Reading an antibody interface with a Rieske protein

The target is a Rieske domain-containing protein from Nitrospina sp., possibly a single domain of it. The site consists mainly of loops and strands, with both acidic and nonpolar side chains.

Target sequence: MPEHIVGKTSDIDEGTGKTFTIEGQTIAVFNKSGEIFAIEDTCKHKGGSLGEGELDGDTITCPLHGWQYNITNGECLMNPQVKIKNFPVKVENGEISVEV

Starting antibody Fv: VH: QVQLQQSDAELVKPGASVKISCKASGYIFTEAQVHWAKQKPEQGLEWIGYINPYNGVAKYNEKFKGKATLTADKSSSTAYMQLNSLTSEDSAVYFCKRYLLDHWGQGTTLTVSS VL: DIQMTQSPASLSVSVGETVTITCRASENIRKHLAWYQQKQGKSPQLLVYAADKLADGVPSRFSGSGSGTQYSLKINSLQSEDFGSYYCQHYRKTPYTFGGGTRLEIK

This is the structural model for those sequences.
Amino acid sequence: MPEHIVGKTSDIDEGTGKTFTIEGQTIAVFNKSGEIFAIEDTCKHKGGSLGEGELDGDTITCPLHGWQYNITNGECLMNPQVKIKNFPVKVENGEISVEV
Amino acid sequence: QVQLQQSDAELVKPGASVKISCKASGYIFTEAQVHWAKQKPEQGLEWIGYINPYNGVAKYNEKFKGKATLTADKSSSTAYMQLNSLTSEDSAVYFCKRYLLDHWGQGTTLTVSS
Amino acid sequence: DIQMTQSPASLSVSVGETVTITCRASENIRKHLAWYQQKQGKSPQLLVYAADKLADGVPSRFSGSGSGTQYSLKINSLQSEDFGSYYCQHYRKTPYTFGGGTRLEIK
């Protein structure tokens, strides 16, 4: 799968996320204590943007109805039958690339 | 039809504890956070915290850490809030609500009186 | 913690008037703001979420607006059933604090 440069780690404040569109797919990228994680942006419940949500540890909370996901593996903490896709991330010289 | 039925009003003495219940129906209990709020007479609302009833993990307003304990029982579709070491400052109406932005319970009046 | 400053604290108005209530957040809340109406003796009810989206069943005379730190609830052509208290609440990050409230009374 091709890698896509989305920006620099400095573009995403620690403890927050940003939403990117890569080849028509919306991806949320998070900065957790300098580590970068990427997951699908669209919450499976009612379509909220996870990149706009509240990050606490590994847990991202969707801002619409509070569904929660683990950003490291895409698992839903509200429904064990739900998992969103997570994506490989590479950080080199402060640049973030995501494999989609 | 979504309903959150809270337990009856309580009259208690200072220093006691109370456990307020919030029984949910009309939706899948484990798929929605349960939030709690406090409203004192003629004062505004304060957010206490929430619980994820699927995994039992709670998040608290720091102001209420140690005062409130949130739990959930999946088998009865009931969320609980226990309030400890009660003082007159805890006299209020307490609400549960589904999700952050959705349905509210009817409220439970707590009166702490000597 | 994000502070919510709501104004006015109370308002006396006549039926048919247009009312605007404001909330200011101490930092950018990215439109993660709700408005509630509370009638005396009742639970609050959601009017607006995401700053400008009406909840189901809410009359179109209500509208929300704003972004960043400044938000408003507007009631066009006030009706007698609109009496009560109004609260904003942000949900940007915990704690999800409320504004101090606005008591809306008939003149």
């Amino acid at each position: 799968m091709p890698e896509h440069i989305v920006g620099k780690t400095s573009d995403i404040d620690e403890g927050t996320g940003k939403t990117f569109t890569i080849e028509g797919q919306t991806i949320a990228v998070f900065n957790k204590s300098g580590e970068i994680f990427a997951i699908e942006d669209t919450c499976k419940h009612k379509g909220g943007s996870l990149g706009e949500g509240e990050l606490d540890g590994d847990t991202i909370t969707c801002p619409l109805h509070g569904w929660q996901y683990n950003i490291t593996n895409g698992e839903c903490l509200m429904n064990p039958q739900v998992k969103i896709k997570n994506f490989p991330v590479k950080v080199e010289n402060g640049e973030i690339s995501v494999e989609v | 039809q979504v309903q959150l039925q809270q337990s009856d009003a309580e009259l208690v003495k200072p220093g006691a504890s109370v456990k307020i219940s919030c029984k949910a129906s009309g939706y899948i209990f484990t798929e929605a956070q349960v939030h709690w709020a406090k409203q004192k007479p003629e004062q505004g609302l304060e957010w206490i915290g929430y619980i994820n009833p699927y995994n039992g993990v709670a998040k608290y307003n720091e102001k209420f850490k140690g005062k409130a304990t949130l739990t959930a029982d999946k088998s009865s579709s009931t969320a609980y809030m226990q309030l400890n070491s009660l003082t007159s400052e805890d006299s209020a109406v307490y609400f549960c609500k589904r999700y952050l932005l959705d349905h509210w319970g009817q409220g439970t009046t707590l009166t702490v009186s000597s | 913690d994000i502070q919510m400053t709501q104004s006015p604290a109370s308002l006396s108005v006549s039926v048919g008037e247009t009312v605007t209530i404001t909330c200011r957040a101490s930092e950018n809340i990215r439109k993660h703001l709700a408005w509630y109406q509370q009638k005396q003796g009742k639970s609050p009810q959601l009017l607006v979420y995401a700053a400008d989206k009406l909840a189901d069943g809410v009359p179109s005379r209500f509208s929300g607006s704003g972004s960043g730190t400044q938000y408003s609830l507007k009631i066009n052509s006030l009706q007698s059933e609109d009496f009560g208290s109004y609260y904003c609440q942000h949900y940007r990050k915990t704690p999800y604090t409320f504004g101090g409230g606005t008591r809306l009374e008939i003149k």

Every structure and binding outcome here is computed, and none is measured. Binder residues carry H: for the heavy chain or L: for the light chain, and target residues have no prefix. Numbering is sequential along each chain and follows no antibody scheme. Each design is made from the current lead, the best so far, and its swaps carry forward only if it takes over.

How should a design with leucine in place of H:Glu31 and lysine in place of L:His32 rank against the start? Far below it in predicted binding. H:Glu31 lies against Trp67 and hydrogen-bonds to it and to Asn79, while L:His32 only grazes Glu52 and Pro63. The variant cannot be placed reliably on the target, so neither swap can be singled out.

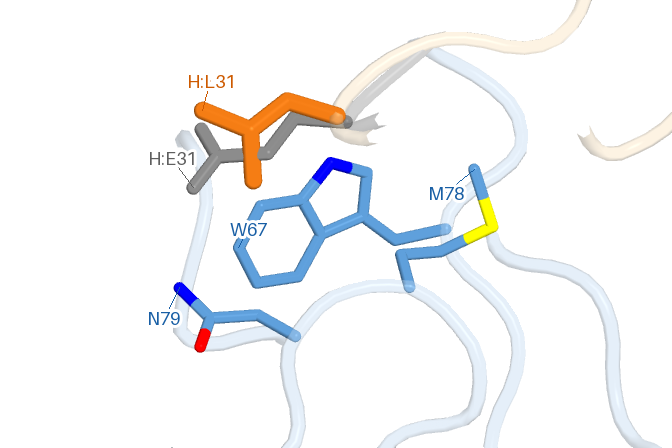
Leucine (orange) in place of H:Glu31 (gray), overlaid on the earlier design's pose, with target residues Trp67, Met78 and Asn79 in blue. Only one of the repeated predictions is pictured each time, with dashes for its possible hydrogen bonds; some don't hold up in repeat predictions, and the text doesn't count them.

Is serine in place of H:Gln33 a downgrade? No, it is predicted to be a sideways move, and the start remains the current lead. Glutamine hydrogen-bonds to the Gly66 backbone, whereas the shorter serine just brushes Met78. A new salt bridge from H:Lys59 to Glu54 may offset the loss.

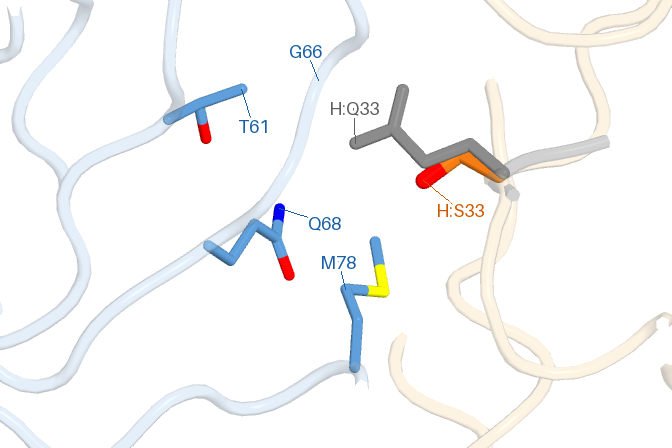
Serine in place of H:Gln33, with Thr61, Gly66, Gln68 and Met78.

Do phenylalanine in place of H:Asn52 and histidine in place of H:Tyr99 make a poorer binder? Yes, a far poorer one is predicted. The asparagine hydrogen-bonds to the Leu77 backbone and rests on Met78, and the tyrosine meets His45 and His65. With no dependable model of the new complex, the cause stays open.

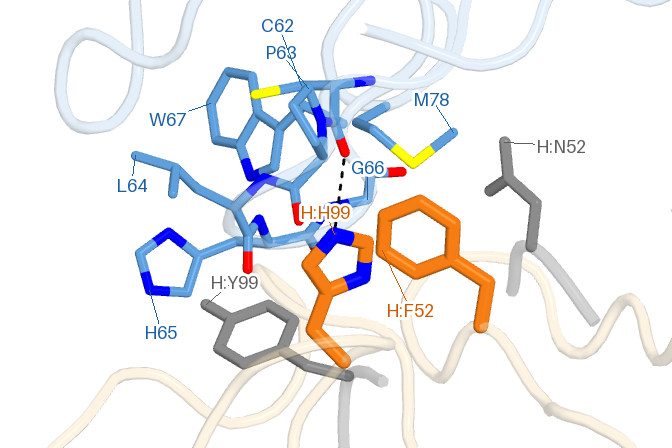
Histidine in place of H:Tyr99 and phenylalanine in place of H:Asn52, with Cys62 through Trp67 and Met78.

Do leucine in place of H:Glu31 and glycine in place of H:Tyr99 damage the interface? Yes, predicted binding suffers. Leucine keeps the backbone hydrogen bond to Trp67, but its nonpolar side chain can only lean on Asn79. Glycine gives up the ring that covers His45 and His65. Either loss could matter.

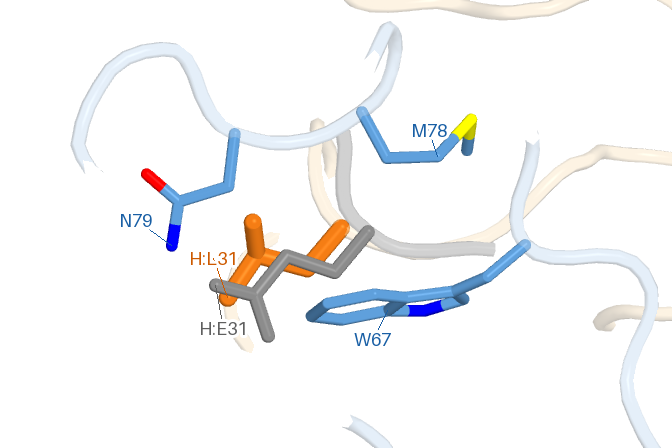
Leucine in place of H:Glu31, with Trp67, Met78 and Asn79.

Where does histidine in place of H:Asn52 rank against the current lead? Below it in predicted binding. The ring sits against Gln68 and Met78, but the hydrogen bond to the Leu77 backbone is gone. This lone swap suggests that a compact amide suits this spot in the second heavy-chain loop better than added bulk.

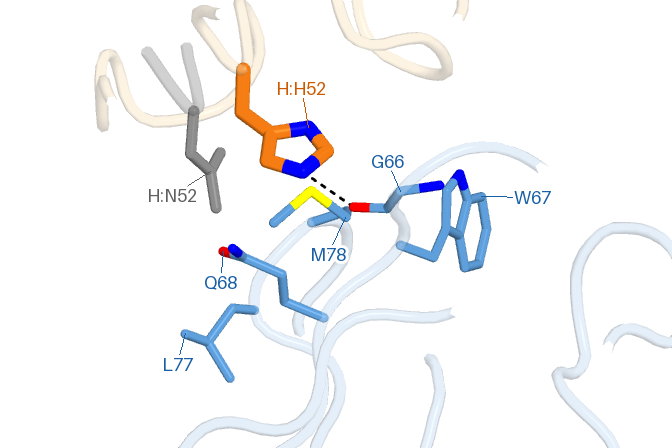
Histidine in place of H:Asn52, with Gln68, Leu77 and Met78.

Should tryptophan in place of H:Asn52 with glutamate in place of H:Tyr99 count as a downgrade? Yes, a large one by prediction. No trustworthy arrangement of the complex emerges. Tryptophan may crowd the space by Leu77 and Met78, and glutamate offers His45 and His65 no aromatic face, but both explanations are conjecture.

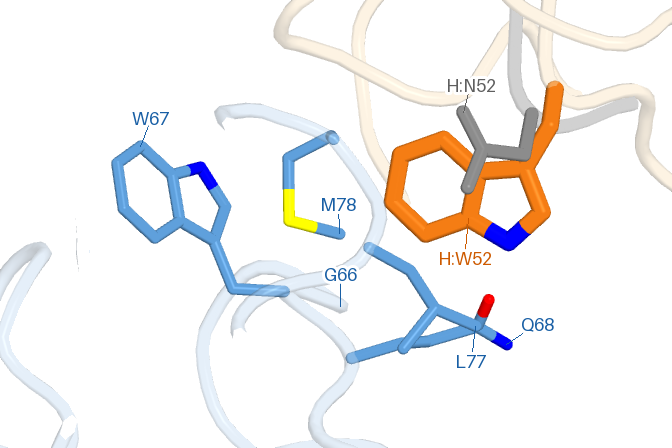
Tryptophan in place of H:Asn52, with Gln68, Leu77 and Met78.

Is a design with isoleucine in place of H:Tyr54 and tyrosine in place of H:Lys59 a poorer binder? Yes, it is predicted to be much poorer. Isoleucine keeps contact with Pro80 but loses Met78, and the uncharged tyrosine cannot replace lysine's salt bridge to Asp56. H:Asn52 also loses its bond to Leu77, so the harm may be spread along this loop.

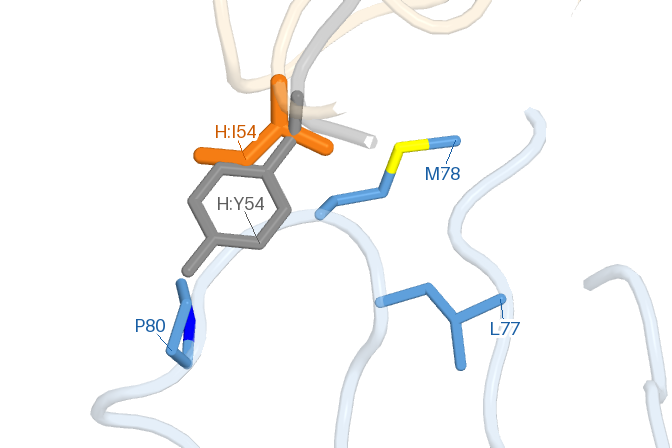
Isoleucine in place of H:Tyr54, with Leu77, Met78 and Pro80.

Do arginine in place of H:Asn55 and tryptophan in place of H:Tyr99 harm the interface? No, binding is predicted to benefit, and this design becomes the current lead. Arginine lies against Leu77, which asparagine scarcely reaches. Where tyrosine meets His45 and His65, tryptophan covers His65 and Gly66 and hydrogen-bonds to the Leu64 backbone. Its broad ring and NH donor plausibly suit this target loop, though the credit cannot be divided between the swaps.

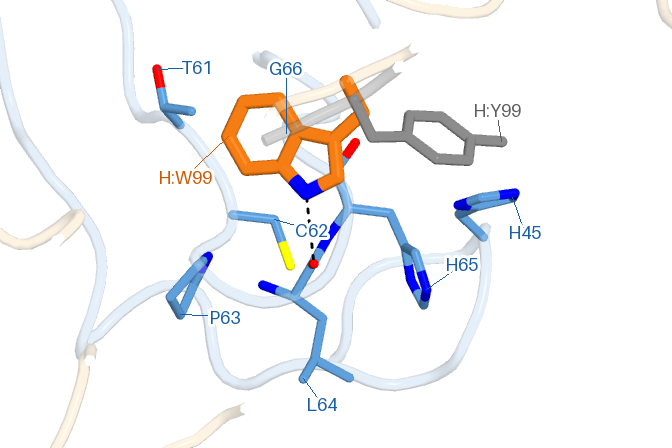
Tryptophan in place of H:Tyr99, with His45 and Thr61 through Gly66.

How does histidine in place of H:Lys59 with leucine in place of H:Trp99 rank? Below the current lead in modelled binding. Histidine, shorter and mostly neutral, loses the Asp56 salt bridge. Leucine still touches His65 but gives up Gly66 and the bond to Leu64. Both losses may contribute.

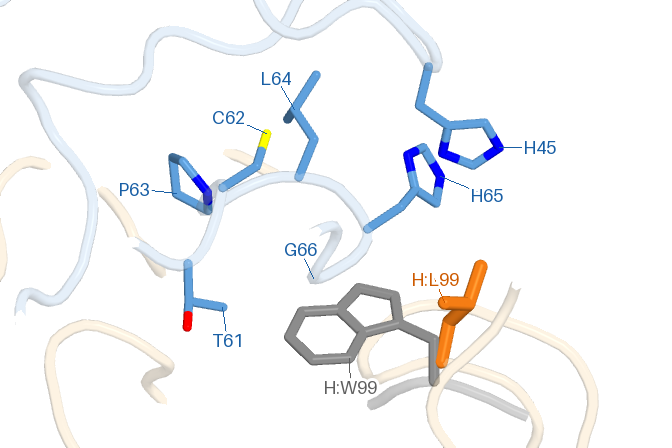
Leucine in place of H:Trp99, with His45 and Thr61 through Gly66.

Are glycine in place of H:Trp99 and serine in place of L:His32 a step down? Yes, a predicted downgrade. Glycine leaves only a faint touch on His65, and serine loses histidine's close fit against Glu52 and Pro63. L:Arg30 and L:Arg92 also let go of Glu52. New contacts from H:Leu100, H:Leu101 and H:Asp102 to Pro63, Leu64 and His65 apparently fail to compensate.

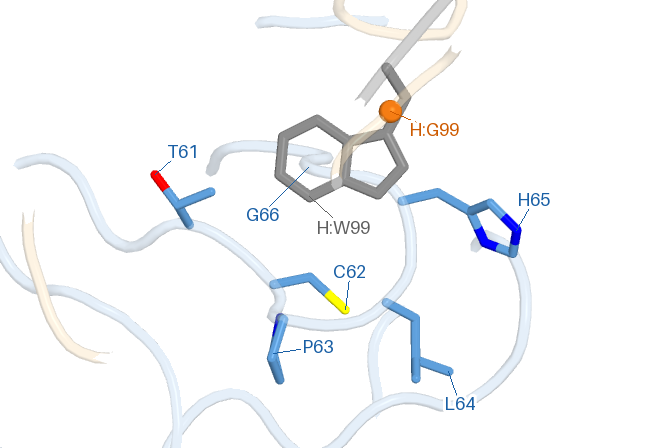
Glycine in place of H:Trp99, with Thr61 through Gly66.

Do aspartate in place of H:Gln33 and tyrosine in place of L:Lys93 give a weaker binder? Yes, a far weaker one is expected. In the current lead, the glutamine bonds to the Gly66 backbone and the lysine lies against Glu54. Adding negative charge and removing positive charge may be unwelcome at a site with acidic residues, but the modelled complex is too uncertain to tell.

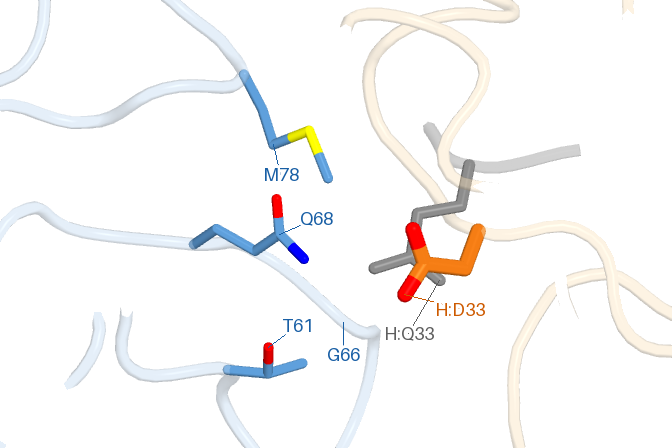
Aspartate in place of H:Gln33, with Thr61, Gly66, Gln68 and Met78.

Does the interface suffer with isoleucine in place of H:Tyr54 and histidine in place of L:Lys93? Yes, predicted binding declines. Isoleucine retains Met78 and Pro80, and histidine retains Glu54, although H:Glu31 no longer rests against Asn79. The contacts explain little here.

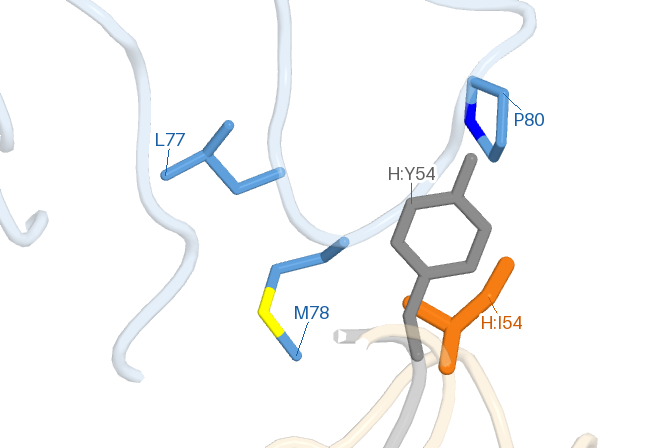
Isoleucine in place of H:Tyr54, with Leu77, Met78 and Pro80.

Where should arginine in place of L:Lys93 be ranked? About level with the current lead in predicted binding, so the swap is not kept. Both side chains are long and positive, and both lie against Glu54, which may make them interchangeable.

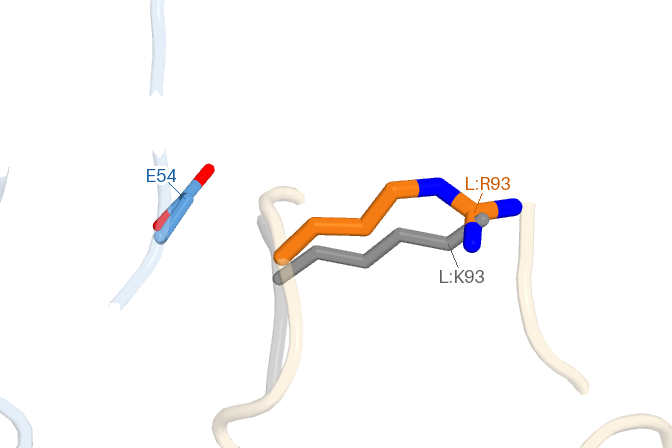
Arginine in place of L:Lys93, with Glu54.

Is isoleucine in place of H:Leu101 with serine in place of L:Thr94 a downgrade? No, it is a predicted upgrade and becomes the current lead. Isoleucine skims Leu64 as leucine does, and serine preserves the backbone hydrogen bond to Glu54. The gains appear elsewhere, as H:Lys59 forms a salt bridge with Glu54 and L:Tyr96 settles against it. The smaller serine may make room around Glu54, but neither swap is tested alone.

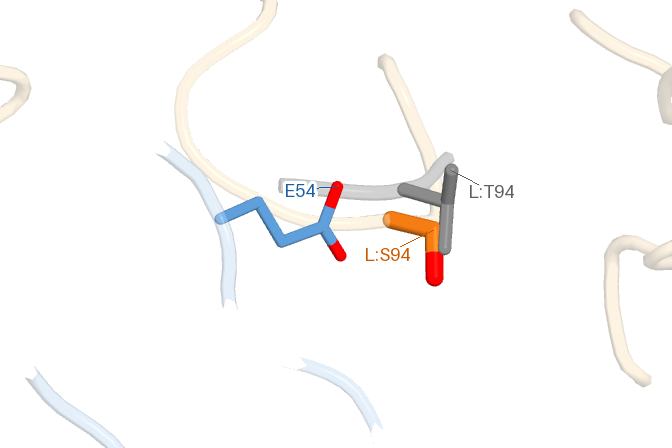
Serine in place of L:Thr94, with Glu54.

Do leucine in place of H:Gln33 and threonine in place of H:Ala58 make a poorer binder? No, a roughly equivalent one is predicted, and the current lead stays. Leucine trades the Gly66 hydrogen bond for nonpolar contact with Gly66, Gln68 and Met78, while H:Tyr54 eases off Leu77 and H:Trp99 loses its packing against Leu64. These changes may cancel out. Neither alanine nor threonine engages the target consistently.

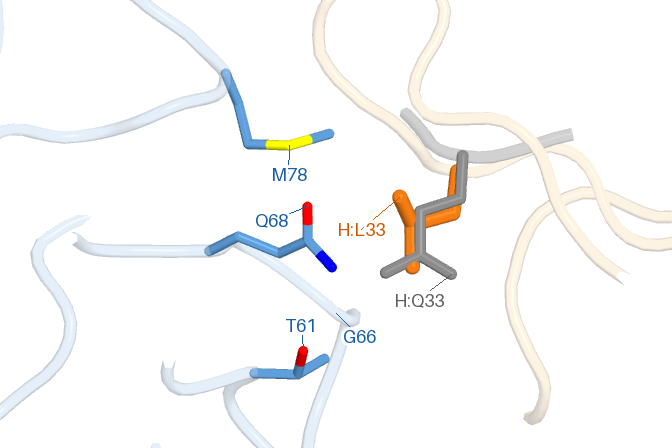
Leucine in place of H:Gln33, with Thr61, Gly66, Gln68 and Met78.

Would threonine in place of H:Trp99 and serine in place of L:Arg92 damage the interface? Yes, binding is expected to suffer. Tryptophan spans Thr61 and Leu64 through Gly66, whereas threonine reaches only His65. Serine loses arginine's hydrogen bonds to the backbone of Glu52 and Gly53, and the salt bridge from L:Arg30 to Glu52 goes too. Both replacements seem too short for their positions.

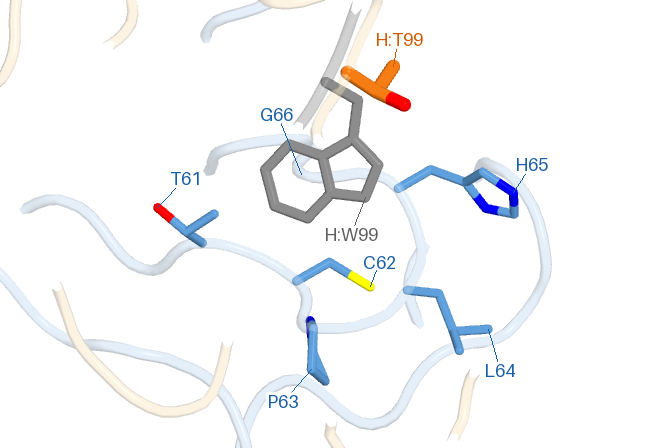
Threonine in place of H:Trp99, with Thr61 through Gly66.

How does valine in place of H:Leu100 rank against the current lead? Above it in predicted binding, so the swap is kept. Neither residue has a lasting contact with the target, so the contacts do not explain the gain. An effect on the loop that holds H:Trp99 is one possibility.

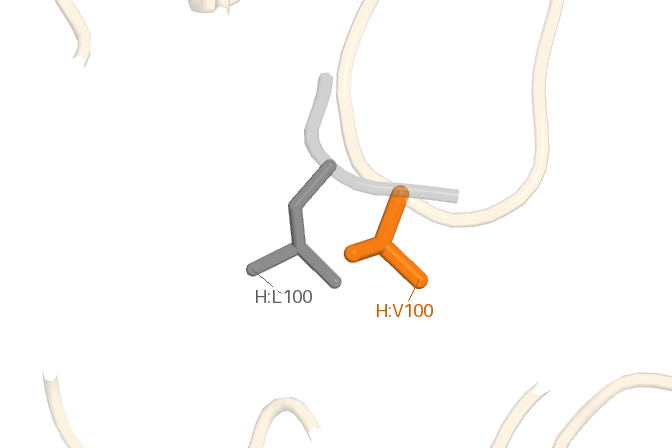
Valine in place of H:Leu100, with no target residue near enough to draw.

Should leucine in place of H:Trp99 with lysine in place of L:Arg92 be considered a downgrade? Yes, a steep one is predicted. Lysine preserves the hydrogen bond to the Glu52 backbone. Leucine keeps only His65 from tryptophan's broad footprint and loses the bond to Leu64. That makes the missing tryptophan the likelier cause, though the lysine may contribute.

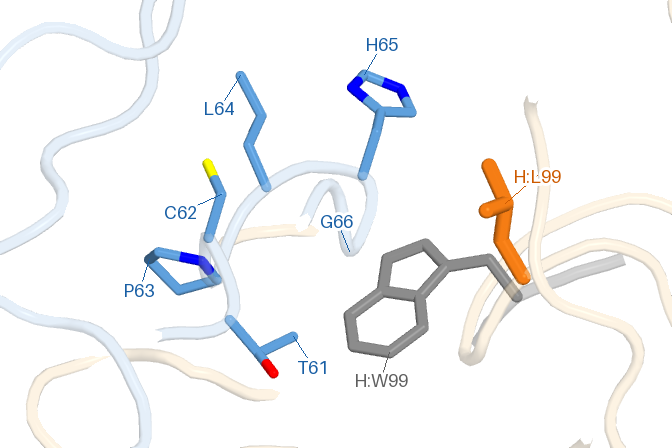
Leucine in place of H:Trp99, with Thr61 through Gly66.

The best design overall differs from the start by carrying H:Arg55, H:Trp99, H:Val100, H:Ile101 and L:Ser94. It is predicted to bind far better than the start, and its interface is modelled with confidence.

Final sequence: VH: QVQLQQSDAELVKPGASVKISCKASGYIFTEAQVHWAKQKPEQGLEWIGYINPYRGVAKYNEKFKGKATLTADKSSSTAYMQLNSLTSEDSAVYFCKRWVIDHWGQGTTLTVSS VL: DIQMTQSPASLSVSVGETVTITCRASENIRKHLAWYQQKQGKSPQLLVYAADKLADGVPSRFSGSGSGTQYSLKINSLQSEDFGSYYCQHYRKSPYTFGGGTRLEIK

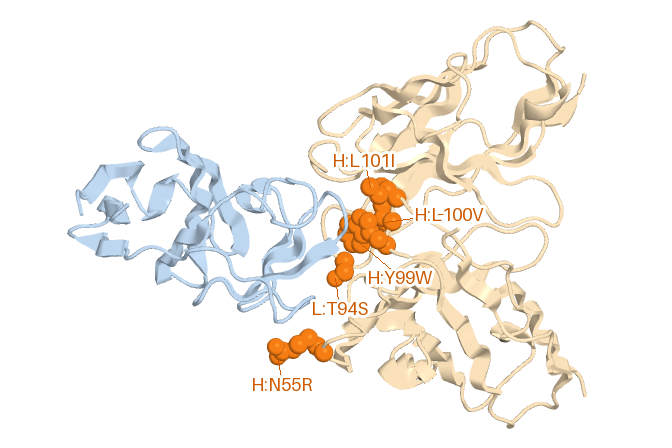
The whole final complex, with the target pale blue, the binder pale orange and the side chains that differ from the start as orange spheres.

The predictions favor a large aromatic with a hydrogen-bond donor, H:Trp99, over Thr61 and the loop from Pro63 to Gly66. Around Leu77, Met78 and Pro80, they favor the compact amide of H:Asn52, the ring of H:Tyr54 and the long side chain of H:Arg55. H:Glu31 and H:Tyr50 supply hydrogen bonds to Trp67, Asn79 and Gln68. Along the acidic stretch of Glu52, Glu54 and Asp56, the favored design presents long positive side chains at H:Lys59, L:Arg30, L:Arg92 and L:Lys93, with hydrogen bonds from L:Ser94 and L:Tyr96. H:Val100 is favored without any steady target contact.

The predictions tolerate serine or leucine in place of H:Gln33 and arginine in place of L:Lys93. They weigh against rings in place of H:Asn52, smaller residues in place of H:Trp99 or H:Tyr54, and less positive charge facing the acidic stretch. Designs that replace H:Glu31 or L:His32, or put aspartate in place of H:Gln33, also fare poorly. Most of these warnings come from paired swaps, so they apply more firmly to the combinations than to any one residue.